The target is a DUF3574 domain-containing protein from Bacillota.

Target sequence: MAYTGWLRERKRGKRSMYETKIYVGLNDSETMTQHFSTEKYVSILKNVCYSYHVAFSFSVVQGGYFHEDGQYTQENTLVLILIDTDKDIVNEIAKDLCVFFHQESVLITEDEIRAYYVNERL

Starting nanobody sequence, numbered sequentially and not by an antibody scheme: EVQLVESGGGLVQPGGSLRLSCAASGFTFSEYYMSWVRQAPGKGLEWIGRIKLLGYTLYNPSLKSLVTISRDNSKNTLYLQMNSLRAEDTATYYCARVDLYRDEDPDESFDYWGQGTTVTVSS

Co-folded model of the target and the binder:
């Protein structure tokens, strides 16, 4: 029994599946500096996801931008990755992250995807 | 100083309803997840549910039809509405503040608790 064949049969009448990324900067919106260690923010991110009972993955990235006067600012950012997660749940998580990370806003990106699992046996 | 004070407990007849309150002070209430937990006499702790910052809730599946958790951030108050009460719902009910920094199951990770309020369901 082929796993991929079973998934293809189930696609009739299927809804769109999305990959959602939530970008959360670690610099405080008032001080423009990072107040806690990146590892502490990772712990907070994980616990938010656990409390919503959602599957997730994340990455730690570094961003940088130049100010109009030529000065460079670097900011650590967490990218939360959610697959096929209800949009209402995504929005609730994003709002909580604004509060916990002291952010004015977080960036959400959505990509429509096709996804399937490959197993040793189906 | 963080304080959580439950109220509203008492004697209620089977089939009755009761609303419990938890007054919070000493912290920014609106920035914390909160939970209700109960303990029947001689039993272990039983998680009832958790409420997120803006009111989204998750419940213990076995209690979901019987309870509703709400919060009023302007009054620093957490609520538990219980309906169709039975004798097995006799317990001490605690509100608890969720500790987000633990790697353990968040449903059981609490850093501050109230003293509890006792509900007795009896004819």
């Amino acid at each position: 029994m082929a796993y991929t064949g079973w998934l293809r049969e189930r696609k009739r009448g299927k809804r769109s599946m999305y990959e959602t990324k939530i970008y959360v900067g670690l610099n405080d919106s008032e001080t423009m500096t990072q107040h806690f260690s990146t590892e502490k923010y990772v712990s907070i991110l994980k616990n938010v996801c656990y409390s919503y009972h959602v599957a997730f993955s994340f990455s730690v990235v570094q961003g940088g931008y130049f100010h109009e006067d030529g000065q460079y600012t670097q900011e650590n950012t967490l990218v939360l990755i959610l697959i096929d997660t209800d949009k209402d749940i995504v929005n609730e998580i994003a709002k909580d992250l604004c509060v916990f990370f002291h952010q004015e806003s977080v960036l959400i990106t959505e990509d429509e995807i096709r996804a399937y699992y490959v197993n040793e046996r189906l | 100083e963080v304080q959580l004070v439950e109220s509203g407990g008492g004697l209620v007849q089977p089939g009755g309803s009761l609303r419990l309150s938890c007054a919070a002070s000493g912290f920014t209430f609106s920035e914390y997840y909160m939970s209700w937990v109960r303990q029947a006499p001689g039993k272990g702790l039983e998680w009832i549910g958790r409420i997120k910052l803006l009111g989204y809730t998750l419940y213990n599946p076995s209690l979901k039809s019987l309870v509703t958790i709400s919060r009023d951030n302007s009054k620093n108050t957490l609520y538990l509405q219980m309906n169709s009460l039975r004798a097995e719902d006799t317990a001490t009910y605690y509100c608890a503040r969720v500790d987000l920094y633990r790697d353990e199951d968040p449903d059981e990770s609490f850093d501050y608790w109230g003293q509890g309020t006792t509900v007795t369901v009896s004819s």

All structures and binding outcomes here are computational predictions, and none comes from an experiment.

The first candidate carries Leu100→Ile in the binder's CDR3 and is predicted to bind more tightly than the starting sequence. With leucine, the nanobody cannot be placed reliably on the target. With isoleucine, residue 100 makes a backbone hydrogen bond to target Asn47 and rests against Asn47, Val48 and Phe100. The side chains are isomers, so the gain may come from shape, with branching nearer the backbone suiting this largely nonpolar patch. This candidate becomes the parent sequence.

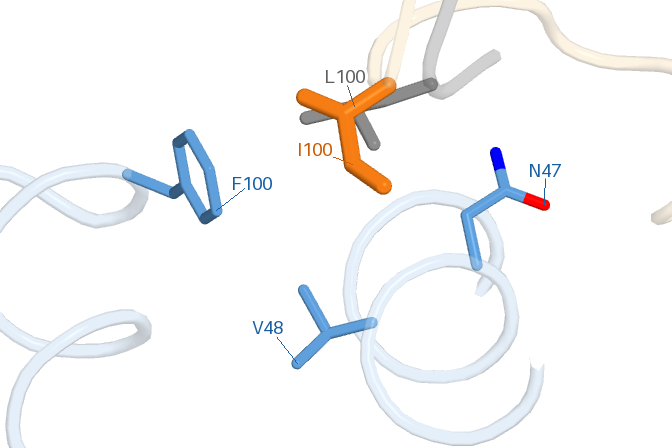
Leu100→Ile, with the old side chain in gray, the new one in orange, and target Asn47, Val48 and Phe100 in blue. The close-ups each come from a single predicted structure, whose polar contacts are dashed; the discussion ignores those that don't recur across predictions.

According to the prediction, the Tyr33→Val variant in CDR1 binds far worse than the parent sequence. Binder Tyr33 lies against target Ser51, Asp96 and Phe100 and hydrogen-bonds to Asp96. The valine candidate has no dependable binding geometry, perhaps because a short aliphatic side chain can neither span those residues nor donate the bond.

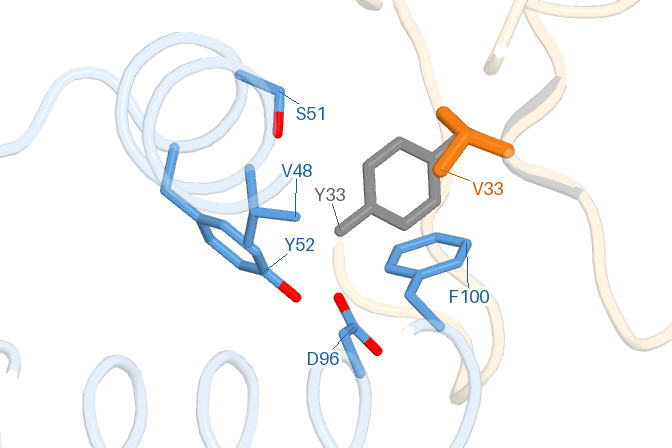
Tyr33→Val overlaid on the parent's pose, near target Ser51, Asp96 and Phe100.

With Tyr33→Lys in place, the binder is expected to bind much more weakly, and its position on the target becomes uncertain. Lysine could in principle pair with target Asp96, but its flexible chain probably makes a poor replacement for a flat ring against Ser51 and Phe100.

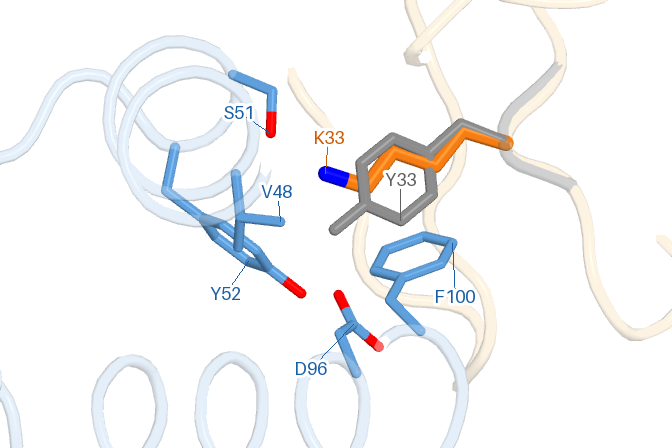
Tyr33→Lys superimposed on the parent's pose, beside target Ser51, Asp96 and Phe100.

The modelled interaction of the Leu53→Trp variant, in CDR2, loses a great deal of strength against the parent sequence. Binder Leu53 fits against target Asp96, Val99 and Phe100, whereas tryptophan yields no convincing complex. Both side chains are hydrophobic, which suggests that the indole is too bulky for this site.

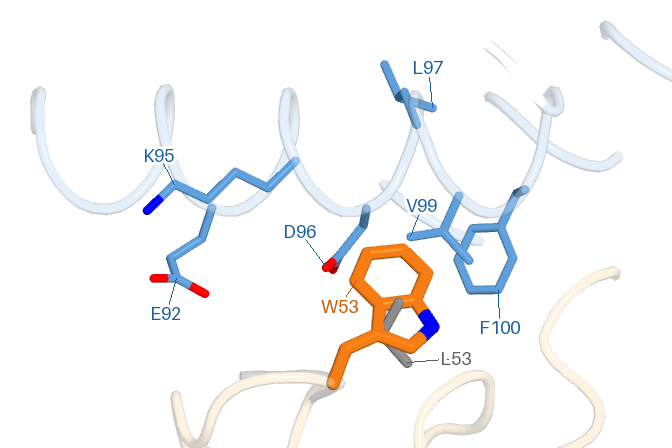
Leu53→Trp laid onto the parent's pose, with target residues including Asp96, Val99 and Phe100.

The next candidate, Lys52→Glu in CDR2, underperforms the parent sequence by a wide margin in predicted binding. Binder Lys52 hydrogen-bonds to both the backbone and the side chain of target Ser51 and lies along Ser51 and Tyr52. With glutamate, no reliable arrangement emerges. A carboxylate cannot donate hydrogen bonds as lysine does, and it may also be repelled by nearby target Asp96.

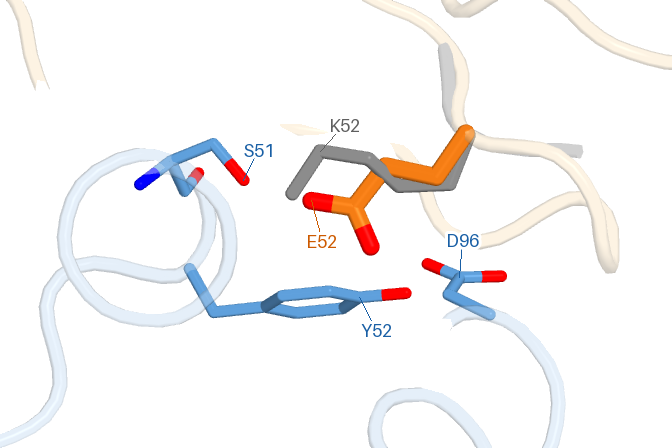
Lys52→Glu overlaid on the parent's pose, with target Ser51, Tyr52 and Asp96.

The sequence containing Tyr33→His is computed to bind far more loosely than the parent, and it cannot be positioned with confidence. Histidine is aromatic and can form hydrogen bonds, but its smaller, more polar ring may neither cover target Phe100 nor reach Asp96 as tyrosine does.

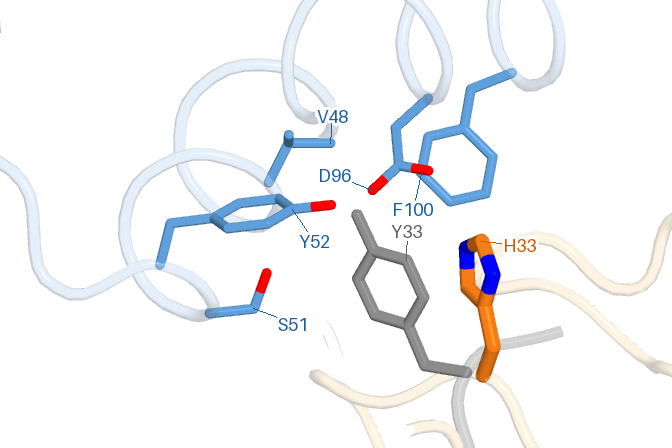
Tyr33→His among target Val48, Ser51, Tyr52, Asp96 and Phe100.

The prediction has the Tyr33→Leu variant binding far worse than the parent sequence. Again the complex is too uncertain for new contacts to be read. Hydrophobicity alone seems unable to replace tyrosine's broad ring and its bond to target Asp96. The parent still carries only Leu100→Ile.

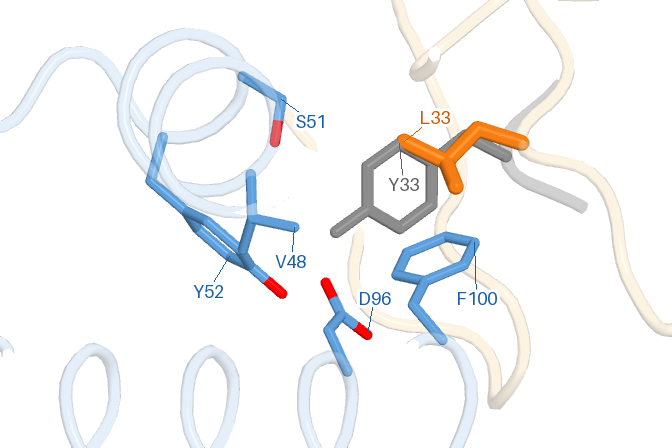
Tyr33→Leu beside target Val48, Ser51, Tyr52, Asp96 and Phe100.

With Leu58→Asn in CDR2, the binder is expected to bind far better. Leucine leans on target Tyr52, while asparagine makes a hydrogen bond to the backbone of target Ser51. Packing also appears elsewhere: binder Leu54 meets target Glu92, binder Arg102 meets target Asn47, and binder Glu104 meets target Ser43. A small amide may suit the exposed backbone here and let the whole nanobody settle more closely, so the gain need not come from one bond alone. The substitution joins Ile100 in the parent sequence.

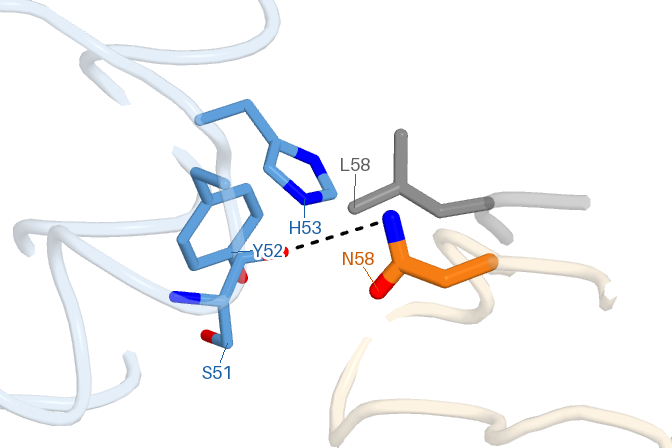
Leu58→Asn with target Ser51, Tyr52 and His53.

The computed interaction of the Leu54→Gly variant, also in CDR2, gains strength over the parent sequence. Leucine sits against target Glu92 and Lys95, whereas glycine only grazes Glu92 and Asp96. Binder Arg102 also picks up a hydrogen bond to target Asn47. A greasy side chain may be a poor partner for this charged surface, or glycine's flexibility may ease the loop into place. Gly54 is carried forward with Asn58 and Ile100.

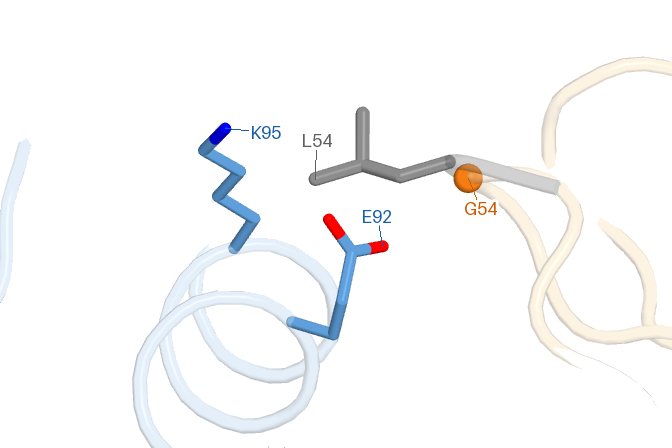
Leu54→Gly next to target Glu92 and Lys95.

The candidate with Arg102→Leu in CDR3 falls below the parent sequence in predicted binding. Arginine lies against target Asn47 and bonds to it through both backbone and side chain. Leucine keeps the backbone bond and adds another to target Ser43, but gives up the side-chain bond and the packing. Binder Arg50 gains a hydrogen bond to target His53, while binder Glu104 loses its bond and packing with target Tyr50. The losses along CDR3 appear to outweigh the additions, and Arg102 stays.

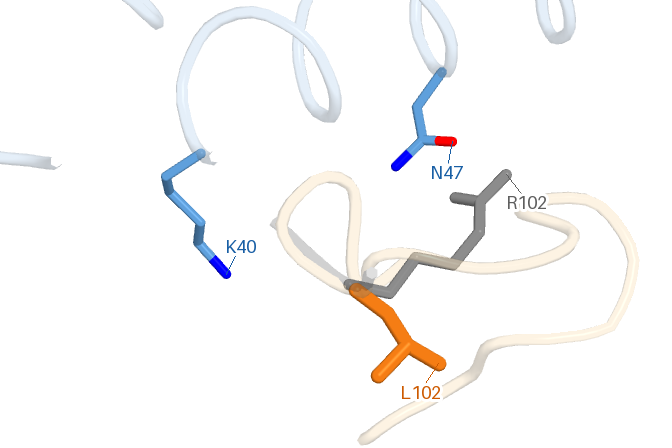
Arg102→Leu with target Lys40 and Asn47.

The sequence containing Tyr33→Lys, now built on the parent with Gly54 and Asn58, is predicted to bind far more loosely. Tyrosine's contacts with target Ser51, Asp96 and Phe100 again give way to an ill-defined complex. The improvements in CDR2 do not seem to lessen the dependence on this residue.

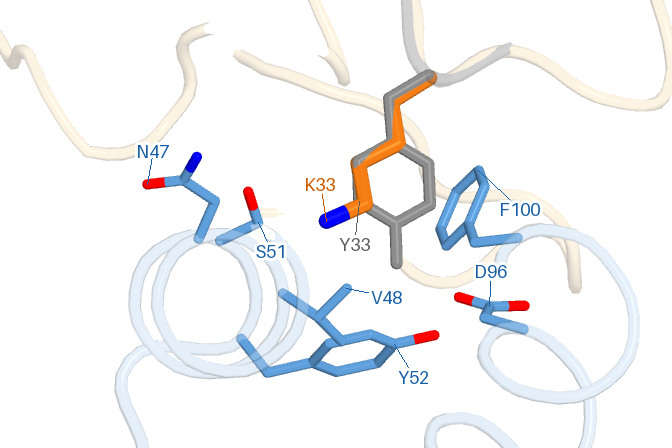
Tyr33→Lys laid onto the current parent's pose, with target residues including Asn47, Ser51, Asp96 and Phe100.

According to the prediction, the Tyr33→Phe variant binds worse than the parent sequence. Phenylalanine preserves the packing against target Ser51, Asp96 and Phe100 but has no hydroxyl to bond with Asp96. Binder Arg50 also loses its bond to the target Ser51 backbone, binder Arg102 its side-chain bond to target Asn47, and binder Glu104 its contact with target Ser43. The penalty is milder than for the other replacements here, suggesting that the six-membered ring supports the binding geometry and the hydroxyl strengthens it. Tyr33 is retained.

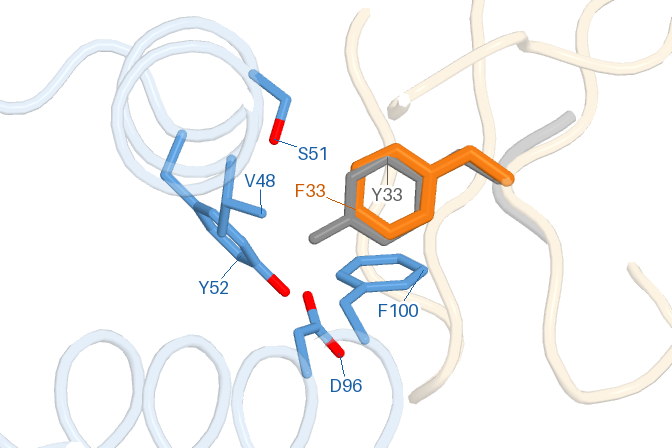
Tyr33→Phe among target Val48, Ser51, Tyr52, Asp96 and Phe100.

With Leu53→Val in place, the binder is expected to bind less well than the parent. Both residues touch target Asp96, Val99 and Phe100, so the contacts do not explain the difference. Taken with the tryptophan result, it may mean that the site prefers leucine's intermediate size.

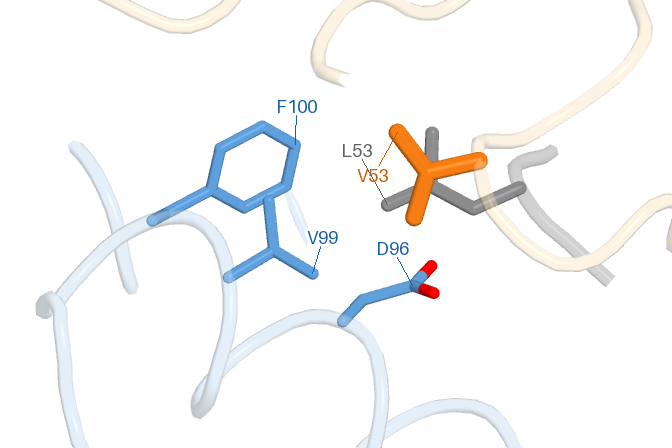
Leu53→Val against target Asp96, Val99 and Phe100.

The modelled interaction of the Asn58→Asp variant keeps about the strength of the parent sequence. In this parent, binder Asn58 only brushes target Ser51, Tyr52 and His53, and its earlier hydrogen bond is absent. Aspartate bonds to and rests against His53, while binder Arg50 loses its bond to the target Ser51 backbone. The changes may offset each other, and Asn58 remains.

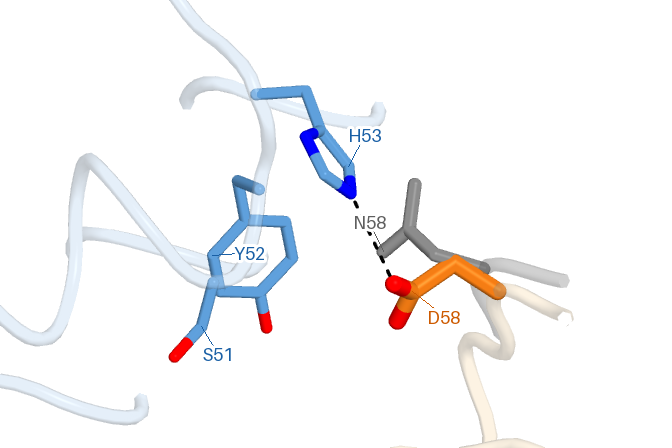
Asn58→Asp beside target Ser51, Tyr52 and His53.

The candidate with Arg102→Tyr underperforms the parent sequence in predicted binding. Of arginine's contacts with target Asn47, tyrosine keeps only the backbone hydrogen bond. Binder Asn58 regains its bond to the target Ser51 backbone, but binder Arg50 loses its own, binder Tyr33 no longer rests on Ser51, and binder Glu104 leaves target Ser43. As with leucine, losing the side-chain hold on Asn47 plausibly contributes, and the substitution is dropped.

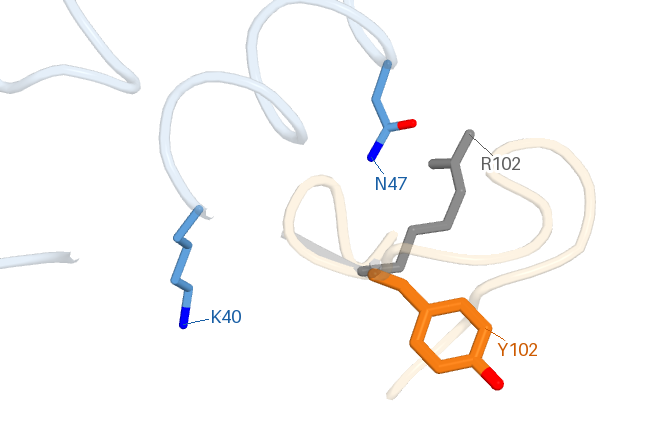
Arg102→Tyr with target Lys40 and Asn47.

The best design of the series combines Leu54→Gly, Leu58→Asn and Leu100→Ile. It has a confidently modelled interface and is predicted to bind far better than the starting nanobody.

Final sequence: EVQLVESGGGLVQPGGSLRLSCAASGFTFSEYYMSWVRQAPGKGLEWIGRIKLGGYTNYNPSLKSLVTISRDNSKNTLYLQMNSLRAEDTATYYCARVDIYRDEDPDESFDYWGQGTTVTVSS

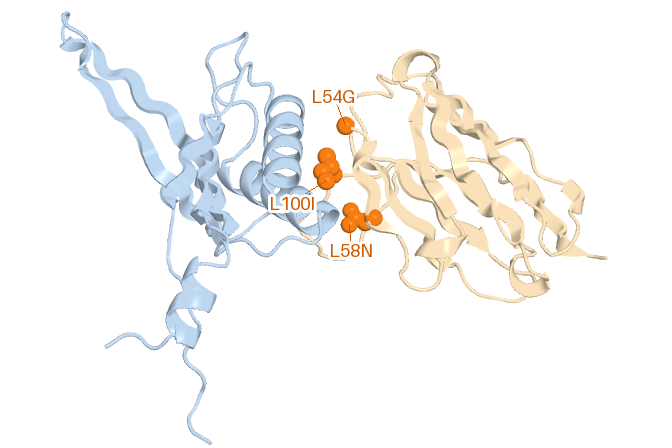
The whole final complex, with the target in pale blue, the binder in pale orange, and the substituted positions 54, 58 and 100 as orange spheres.

The predictions favor a binder that covers the target's helical patch around Val48, Val99 and Phe100 with closely fitted side chains. On the binder, that means tyrosine at 33, which also bonds to target Asp96, leucine at 53 and isoleucine at 100. Polar contacts flank this patch: binder Lys52 and Arg50 donate hydrogen bonds to the target Ser51 backbone, and binder Arg102 holds target Asn47 through both backbone and side chain. Glycine is preferred to leucine at 54, facing charged target residues, and position 58 suits a small polar residue, with asparagine and aspartate about equal.

Other contacts in the final model are untested by substitution. Binder Asp103 forms a salt bridge with target Lys40, and binder Glu104 hydrogen-bonds to target Tyr50. Binder Tyr101 lies against target Ile44, and binder Tyr56 against target Tyr52 and Ile89.

The predictions disfavor replacing binder Tyr33, even with phenylalanine, reversing the charge at 52, placing tryptophan or valine at 53, and exchanging Arg102 for leucine or tyrosine.